Researcher: A tyrosine sits on the target strand that our binder pairs with, amid a patch of greasy side chains. The target is a bacterial PqqD family protein, and the binder is an 82-residue minibinder.

Target sequence: MDFTEKIYKKDDSIVYRKIADEFIMVPIRQNVGDLESIYTLNETAARIWELIDGKVKVRKIKERIVEEFEVTPEEAEKDIIEHLRQLEGIKAIVEG

Starting binder: SNFLYQLIQALLRLLKRLIEAEEEGEETEEVEELKEEIAELLAMLRRFRRQAEEEEEEEDFGVRLRFSNNISIFELPPPPPQ

Structure prediction before any mutation:
Amino acid sequence: MDFTEKIYKKDDSIVYRKIADEFIMVPIRQNVGDLESIYTLNETAARIWELIDGKVKVRKIKERIVEEFEVTPEEAEKDIIEHLRQLEGIKAIVEG
Amino acid sequence: SNFLYQLIQALLRLLKRLIEAEEEGEETEEVEELKEEIAELLAMLRRFRRQAEEEEEEEDFGVRLRFSNNISIFELPPPPPQ
């Protein structure tokens, strides 16, 4: 009911770059004693990040991942839930 | 330990320069050279990550690490207060 109907948007403090075959995110926060961090993503995680736009529901992200990768819908859903929880935990995304 | 810390520091410095150069509209050979340097360092980090995944959540390297199938997190500790 609730999770696949959620819509997420990217936090403005996250810079994403694809460099060669690497996918990275760098949080740019300067004034609160934050740790400096680099996040590296695998190809599926990078695609999920690219699909997050403040408009699509998680359900649609799952459909796209199943279409573009060789995964079952059940595997995709589990992977996406875990990844979105991780992104929320590092404040890279917010619901809404 | 010191190796990973220095690798992450170098990556962050180069990435910051790259982001700034791209935002200023520099599409020059310097931008491409920055990307090549960053790619080399990222390849080193990828090899390190593969080794460290068997140790999970280890902090022996002076860098905080978290791994999953999807994302790897490398965080520098905060600088000491002045």

Modeller: That tyrosine is the target's Y39. The binder's second strand runs alongside it, while two binder helices cover the neighbouring surface. Every structure and binding effect here is computed, not measured.

Researcher: Is predicted binding better after the binder replacements L11K, I73L, L76M and P78Y, or not?

Modeller: Not. It's much worse, with no reliable pose. Binder L11 rests on target I38, I73 rests on target Y39, and L76 pairs its backbone with target E36; P78 has no steady partner. Lysine may suit that greasy spot poorly, but four replacements share the blame. The starting design remains the current lead.

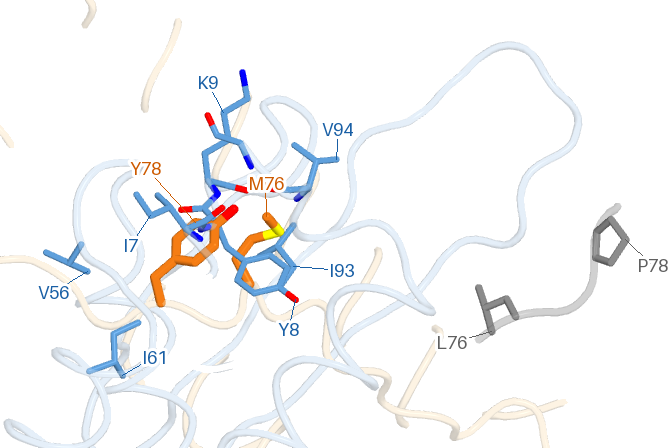
L76M and P78Y laid onto the earlier pose, with old side chains gray, new ones orange, and target residues including Y8, K9 and V94 blue. Here and below, any dashes link polar atoms that lie close in one sampled model; a bond that most other predictions lack is treated as absent in the text.

Researcher: Tighter or looser after I19V, R66T, S68T and I71M?

Modeller: Much looser, as modelled. Binder V19 still meets target V15, and M71 trades target H83 for L41 and I90 while keeping Y39. Position 66 has no steady contact either way. The binder's loop, however, loses two hydrogen bonds, from S68 to target Q86 and from N69 to target N42, which may outweigh the new packing.

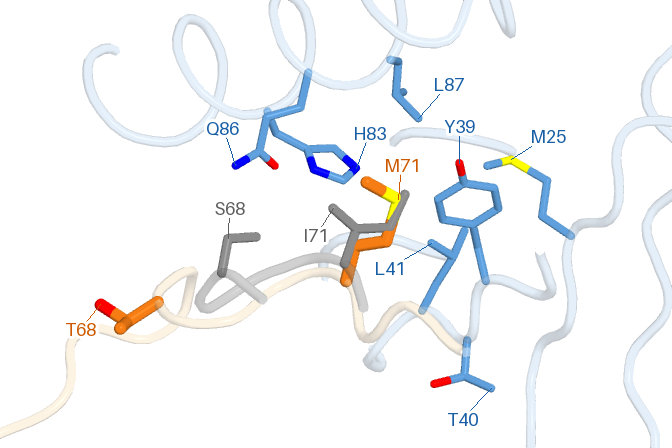
I71M and S68T with target Y39, L41, H83 and Q86.

Researcher: Can L42R with F74M be regarded as beneficial?

Modeller: No, the pair is predicted to be highly detrimental, and the pose becomes uncertain. Binder L42, on the second helix, lies against target E22 and I24, while F74 pairs its backbone with target I38. Arginine could complement the glutamate, but probably replaces leucine's packing poorly.

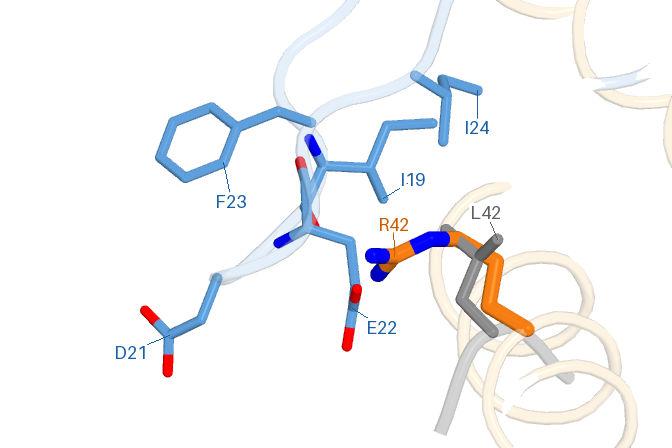
L42R laid onto the earlier pose, with target I19, E22 and I24.

Researcher: Would Q9K with K35R disrupt binding?

Modeller: No, it enhances predicted binding, and this becomes the current lead. On the second helix, binder K35 only grazes target I19, whereas R35 hydrogen-bonds to the backbone of target K18. Arginine's branched tip offers more donors, which may compensate for the like charge of target R17 nearby. Binder K9 has no steady contact, but K16 gains packing on target L35, so the credit stays with the pair.

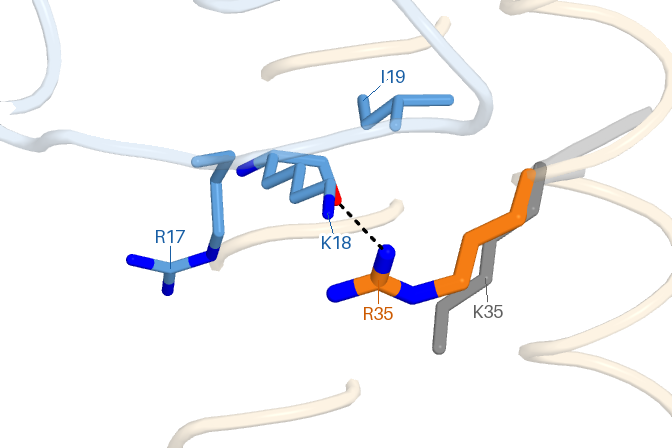
K35R with target R17, K18 and I19.

Researcher: Do K16H, I19W, A39S and S72T leave affinity intact?

Modeller: No, predicted affinity drops. On the first helix, binder W19 extends beyond target V15 to R17 and V26, but H16 gives up lysine's contacts with target G33 and L35. Binder S39 remains marginal, and T72 keeps its backbone bond to target T40. The tryptophan's extra coverage apparently isn't enough in this combination.

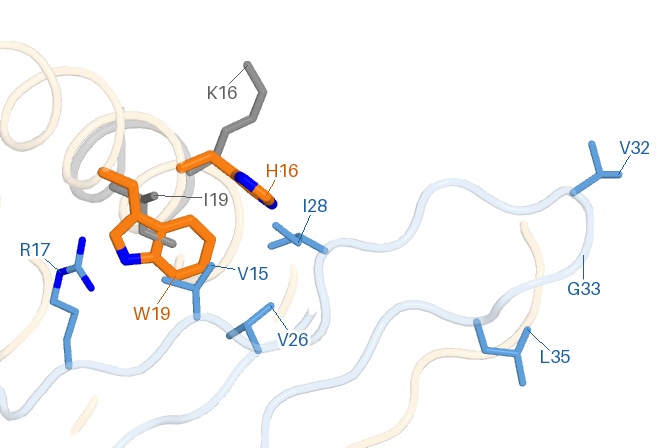
I19W and K16H with target V15, R17, V26 and L35.

Researcher: How does binding shift, if at all, with A39S, F74Y, E75D and L76N?

Modeller: The prediction shifts sharply downward, and the binder moves. Its positions 74 and 76 lose their backbone bonds to target I38 and E36, while S39 and D75 make only glancing contact. Aspartate and asparagine are poor strand formers, so they plausibly fray this end of the pairing.

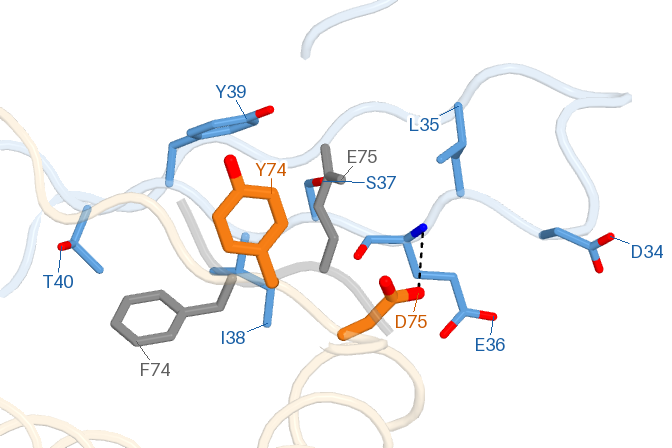
F74Y and E75D with the target stretch from D34 to T40.

Researcher: Is binding better after L42S and F74V, or not?

Modeller: Not. It's predicted to be far worse, and no pose is dependable. In the current lead, binder L42 covers target I19, E22 and I24, and the F74 ring leans on target I38. Both replacements are smaller and probably leave greasy surface uncovered.

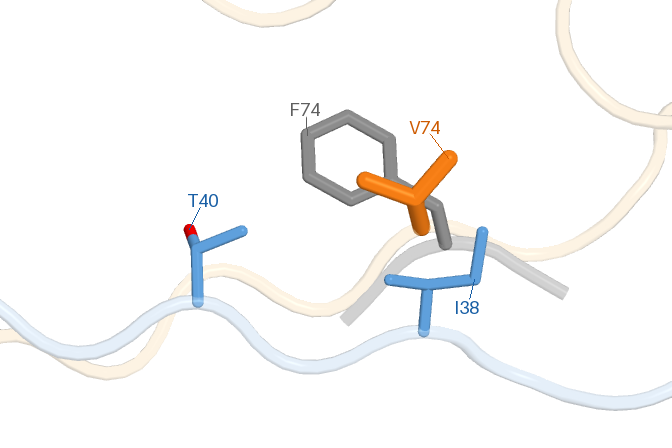
F74V with target I38 and T40.

Researcher: Tighter or looser after L12D, L15R, E22M and I73Q?

Modeller: Far looser in the prediction, without a trustworthy pose. Binder L12 lies along target L35 to S37, L15 against target I24 and I38, and I73 against target Y39. All three turn charged or polar, which would be costly to bury. Methionine also cannot keep binder E22's salt bridge to target R17.

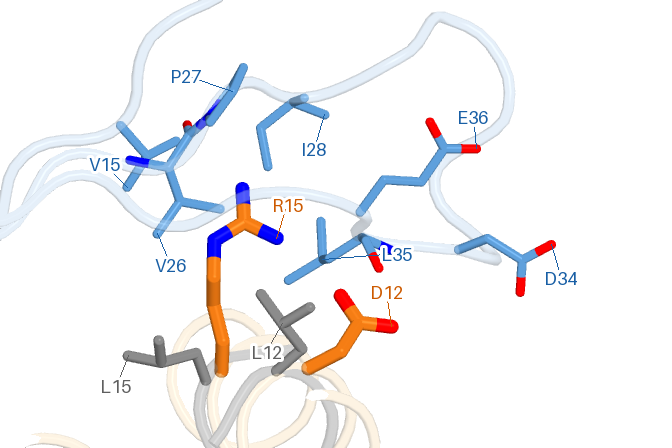
L15R and L12D laid onto the earlier pose, with target V26, L35 and E36.

Researcher: Can L42V with L76F be regarded as beneficial?

Modeller: No, it is modelled as strongly detrimental. Binder F76 keeps the backbone bond to target E36 and adds packing there. The shorter V42, though, touches only target E22, losing I19 and I24. That suggests leucine's reach matters, although this step doesn't isolate it.

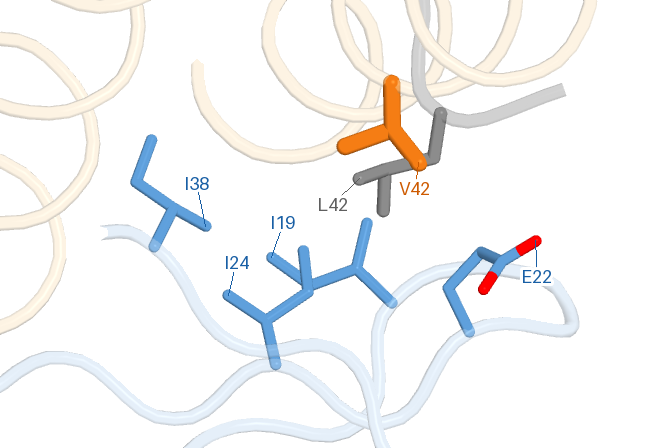
L42V with target I19, E22 and I24.

Researcher: Would R35L, L42I, R46N and F74N disrupt binding?

Modeller: Yes, predicted binding is severely disrupted, leaving no clear pose. The binder gives up the side chains that bond to the backbone of target K18 (R35), form a salt bridge with target E22 (R46) and cover target I38 (F74). With so much removed, isoleucine at 42 can't be judged separately.

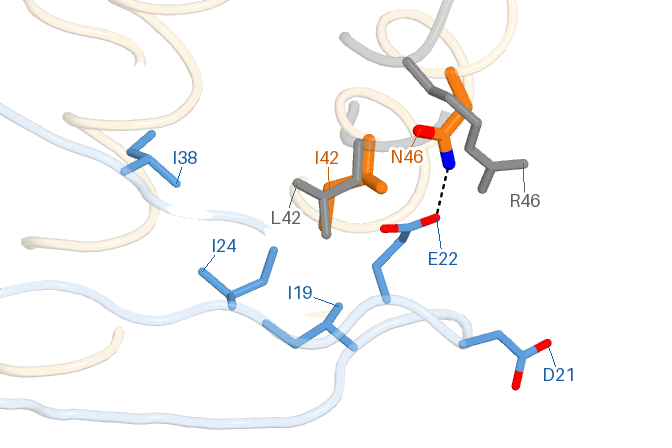
L42I and R46N with target I19, E22 and I24.

Researcher: Do L12F, K16P, E22I and A43S leave affinity intact?

Modeller: No, computed affinity drops steeply. Binder F12 adds contact with target I38, and P16 meets target V32 and L35, but proline tends to distort a helix. Binder I22 merely touches target R17 where glutamate forms a salt bridge, and S43 loses a faint contact. The binder's hydrogen bonds to target K18 and Q86 also disappear.

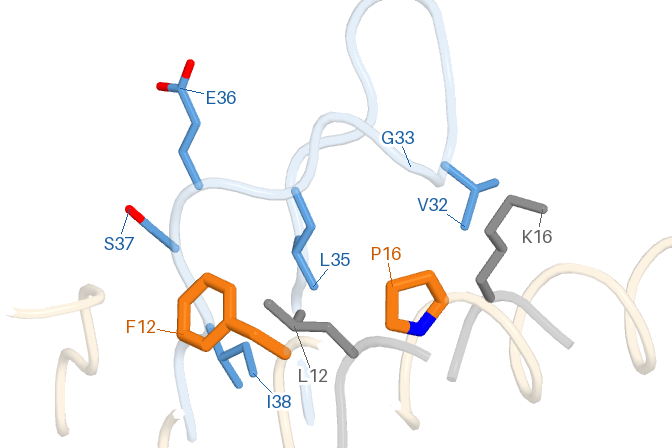
L12F and K16P with target V32, L35, E36 and I38.

Researcher: How does binding shift with N70R and I73N?

Modeller: Well downward, by prediction. Binder R70 keeps the backbone pairing with target N42 but leaves H83, and the neighbouring S68 and N69 lose their hydrogen bonds. The long arginine may unsettle that loop. Binder N73 still touches target Y39, though a polar amide probably suits the ring less than isoleucine does.

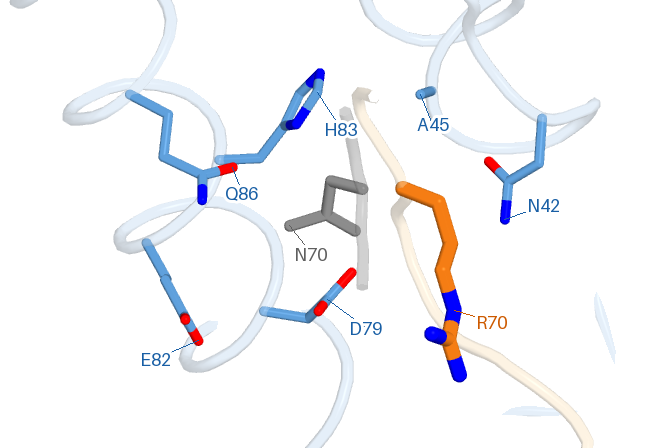
N70R with target N42, D79, H83 and Q86.

Researcher: Is binding better after A39D and E75F, or not?

Modeller: Not. The model makes it much worse and finds no convincing pose. Binder A39 only brushes target I19 and A20, and E75 only brushes target E36, S37 and Y39. Such light contacts don't explain the loss, though aspartate might be unwelcome near the target's acidic D21 and E22.

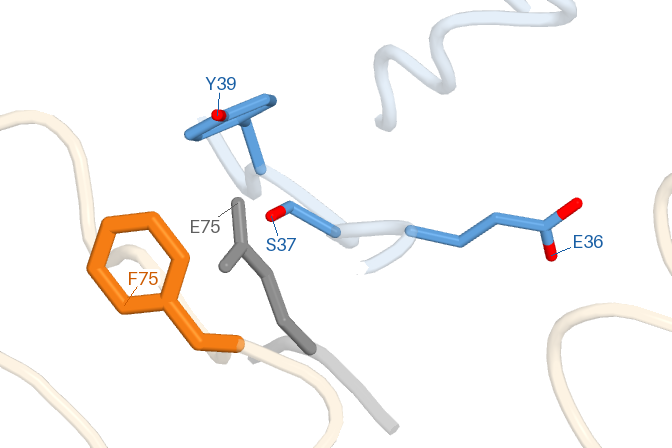
E75F with target E36, S37 and Y39.

Researcher: Tighter or looser after L18K, R35K, A43F and I73M?

Modeller: Much looser in the model, with the pose unresolved. Binder L18 and A43 hardly touch the target, so charge or bulk there may disturb the binder's own helices. The step also swaps out the arginine bonded to target K18 and the isoleucine on target Y39, so no single cause emerges.

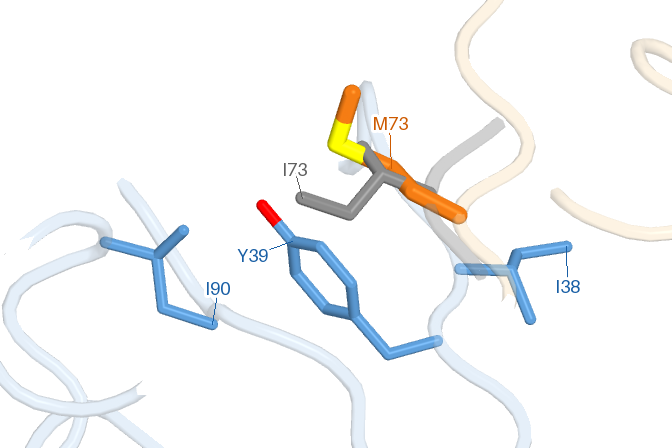
I73M with target I38, Y39 and I90.

Researcher: Can L18Y, E22Q, R35L and I38E be regarded as beneficial?

Modeller: No, they are predicted to be very detrimental, and no placement is reliable. Binder I38 rests on target I19, an unlikely home for glutamate. Binder Q22 lacks the charge for target R17, L35 has no side-chain donor for target K18, and Y18 adds bulk at the interface's fringe.

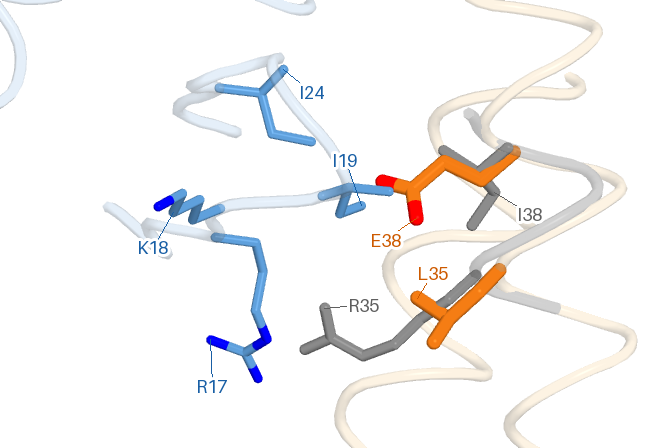
R35L and I38E laid onto the earlier pose, with target R17, K18 and I19.

Researcher: Would I19V, T28P, I71M and L76I disrupt binding?

Modeller: No, they enhance predicted binding, and all four join the current lead. Binder I71 touches only target Y39, while the longer, flexible M71 also reaches L41, H83, Q86 and I90. Binder V19 adds target I28, I76 keeps its backbone bond, and P28 has no steady contact. Binder K9 now forms a salt bridge with target E36. I19V and I71M also appear in the second step, so R66T or S68T may explain that loss, although the backgrounds differ.

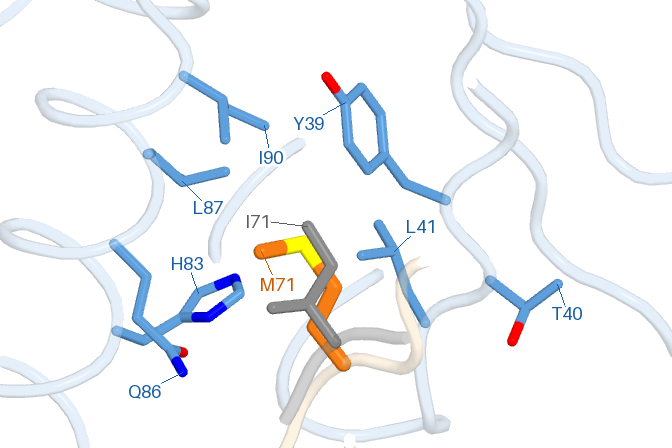
I71M with target Y39, L41, H83, Q86 and I90.

Researcher: Do L18A and I76V leave affinity intact?

Modeller: No, expected affinity falls a long way. Binder V76 still pairs with target E36, and A18 loses only a slight touch on target I19. Binder V19 slips off target V15, and N69 loses a hydrogen bond to target D79. Perhaps L18 supports the helices from within, but the contacts don't settle it.

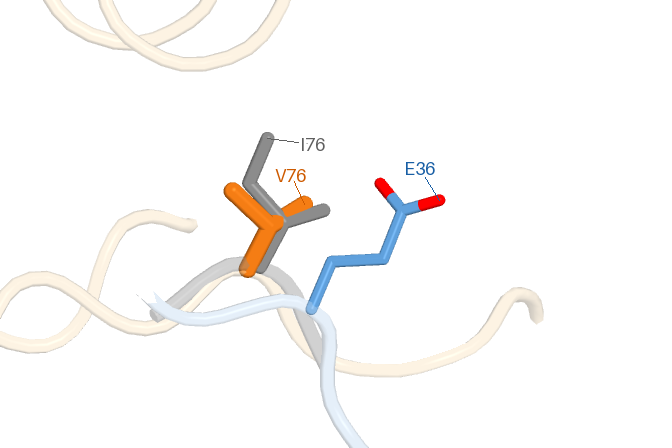
I76V with target E36.

Researcher: Which design is best overall?

Modeller: The current lead, carrying Q9K, I19V, T28P, K35R, I71M and L76I. It is predicted to bind better than the starting design, with a confidently modelled interface.

Final binder: SNFLYQLIKALLRLLKRLVEAEEEGEEPEEVEELREEIAELLAMLRRFRRQAEEEEEEEDFGVRLRFSNNMSIFEIPPPPPQ

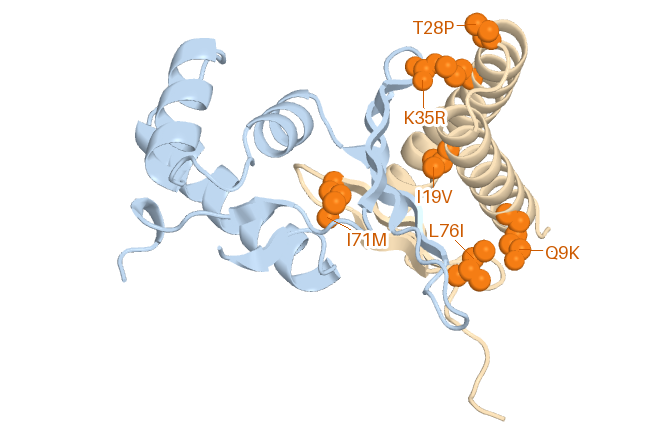
The final complex, with the target pale blue, the binder pale orange, and side chains that differ from the start as orange spheres.

Researcher: What does this target want from a binder?

Modeller: The predictions favor backbone pairing from binder positions 70, 72, 74 and 76 to target N42, T40, I38 and E36. Around target Y39 they favor hydrophobic side chains, with binder M71 reaching toward the target's helix and I73 against the ring. They also favor keeping F74, and the small polar loop of S68, N69 and N70 for hydrogen bonds to target Q86 and D79.

On the binder's helices, they favor I8, L11 and L12 over target I38, V19 against target V15 and I28, and I38 and L42 over target I19. Charges belong around that patch: binder K9 with target E36, binder E22 with target R17, binder R46 with target E22, and binder R35 at the backbone of target K18.

They disfavor shrinking L42 or F74, putting charge into the greasy contacts, and placing poor strand formers in the paired strand. Every step changes several residues, so these preferences are inferences from combinations.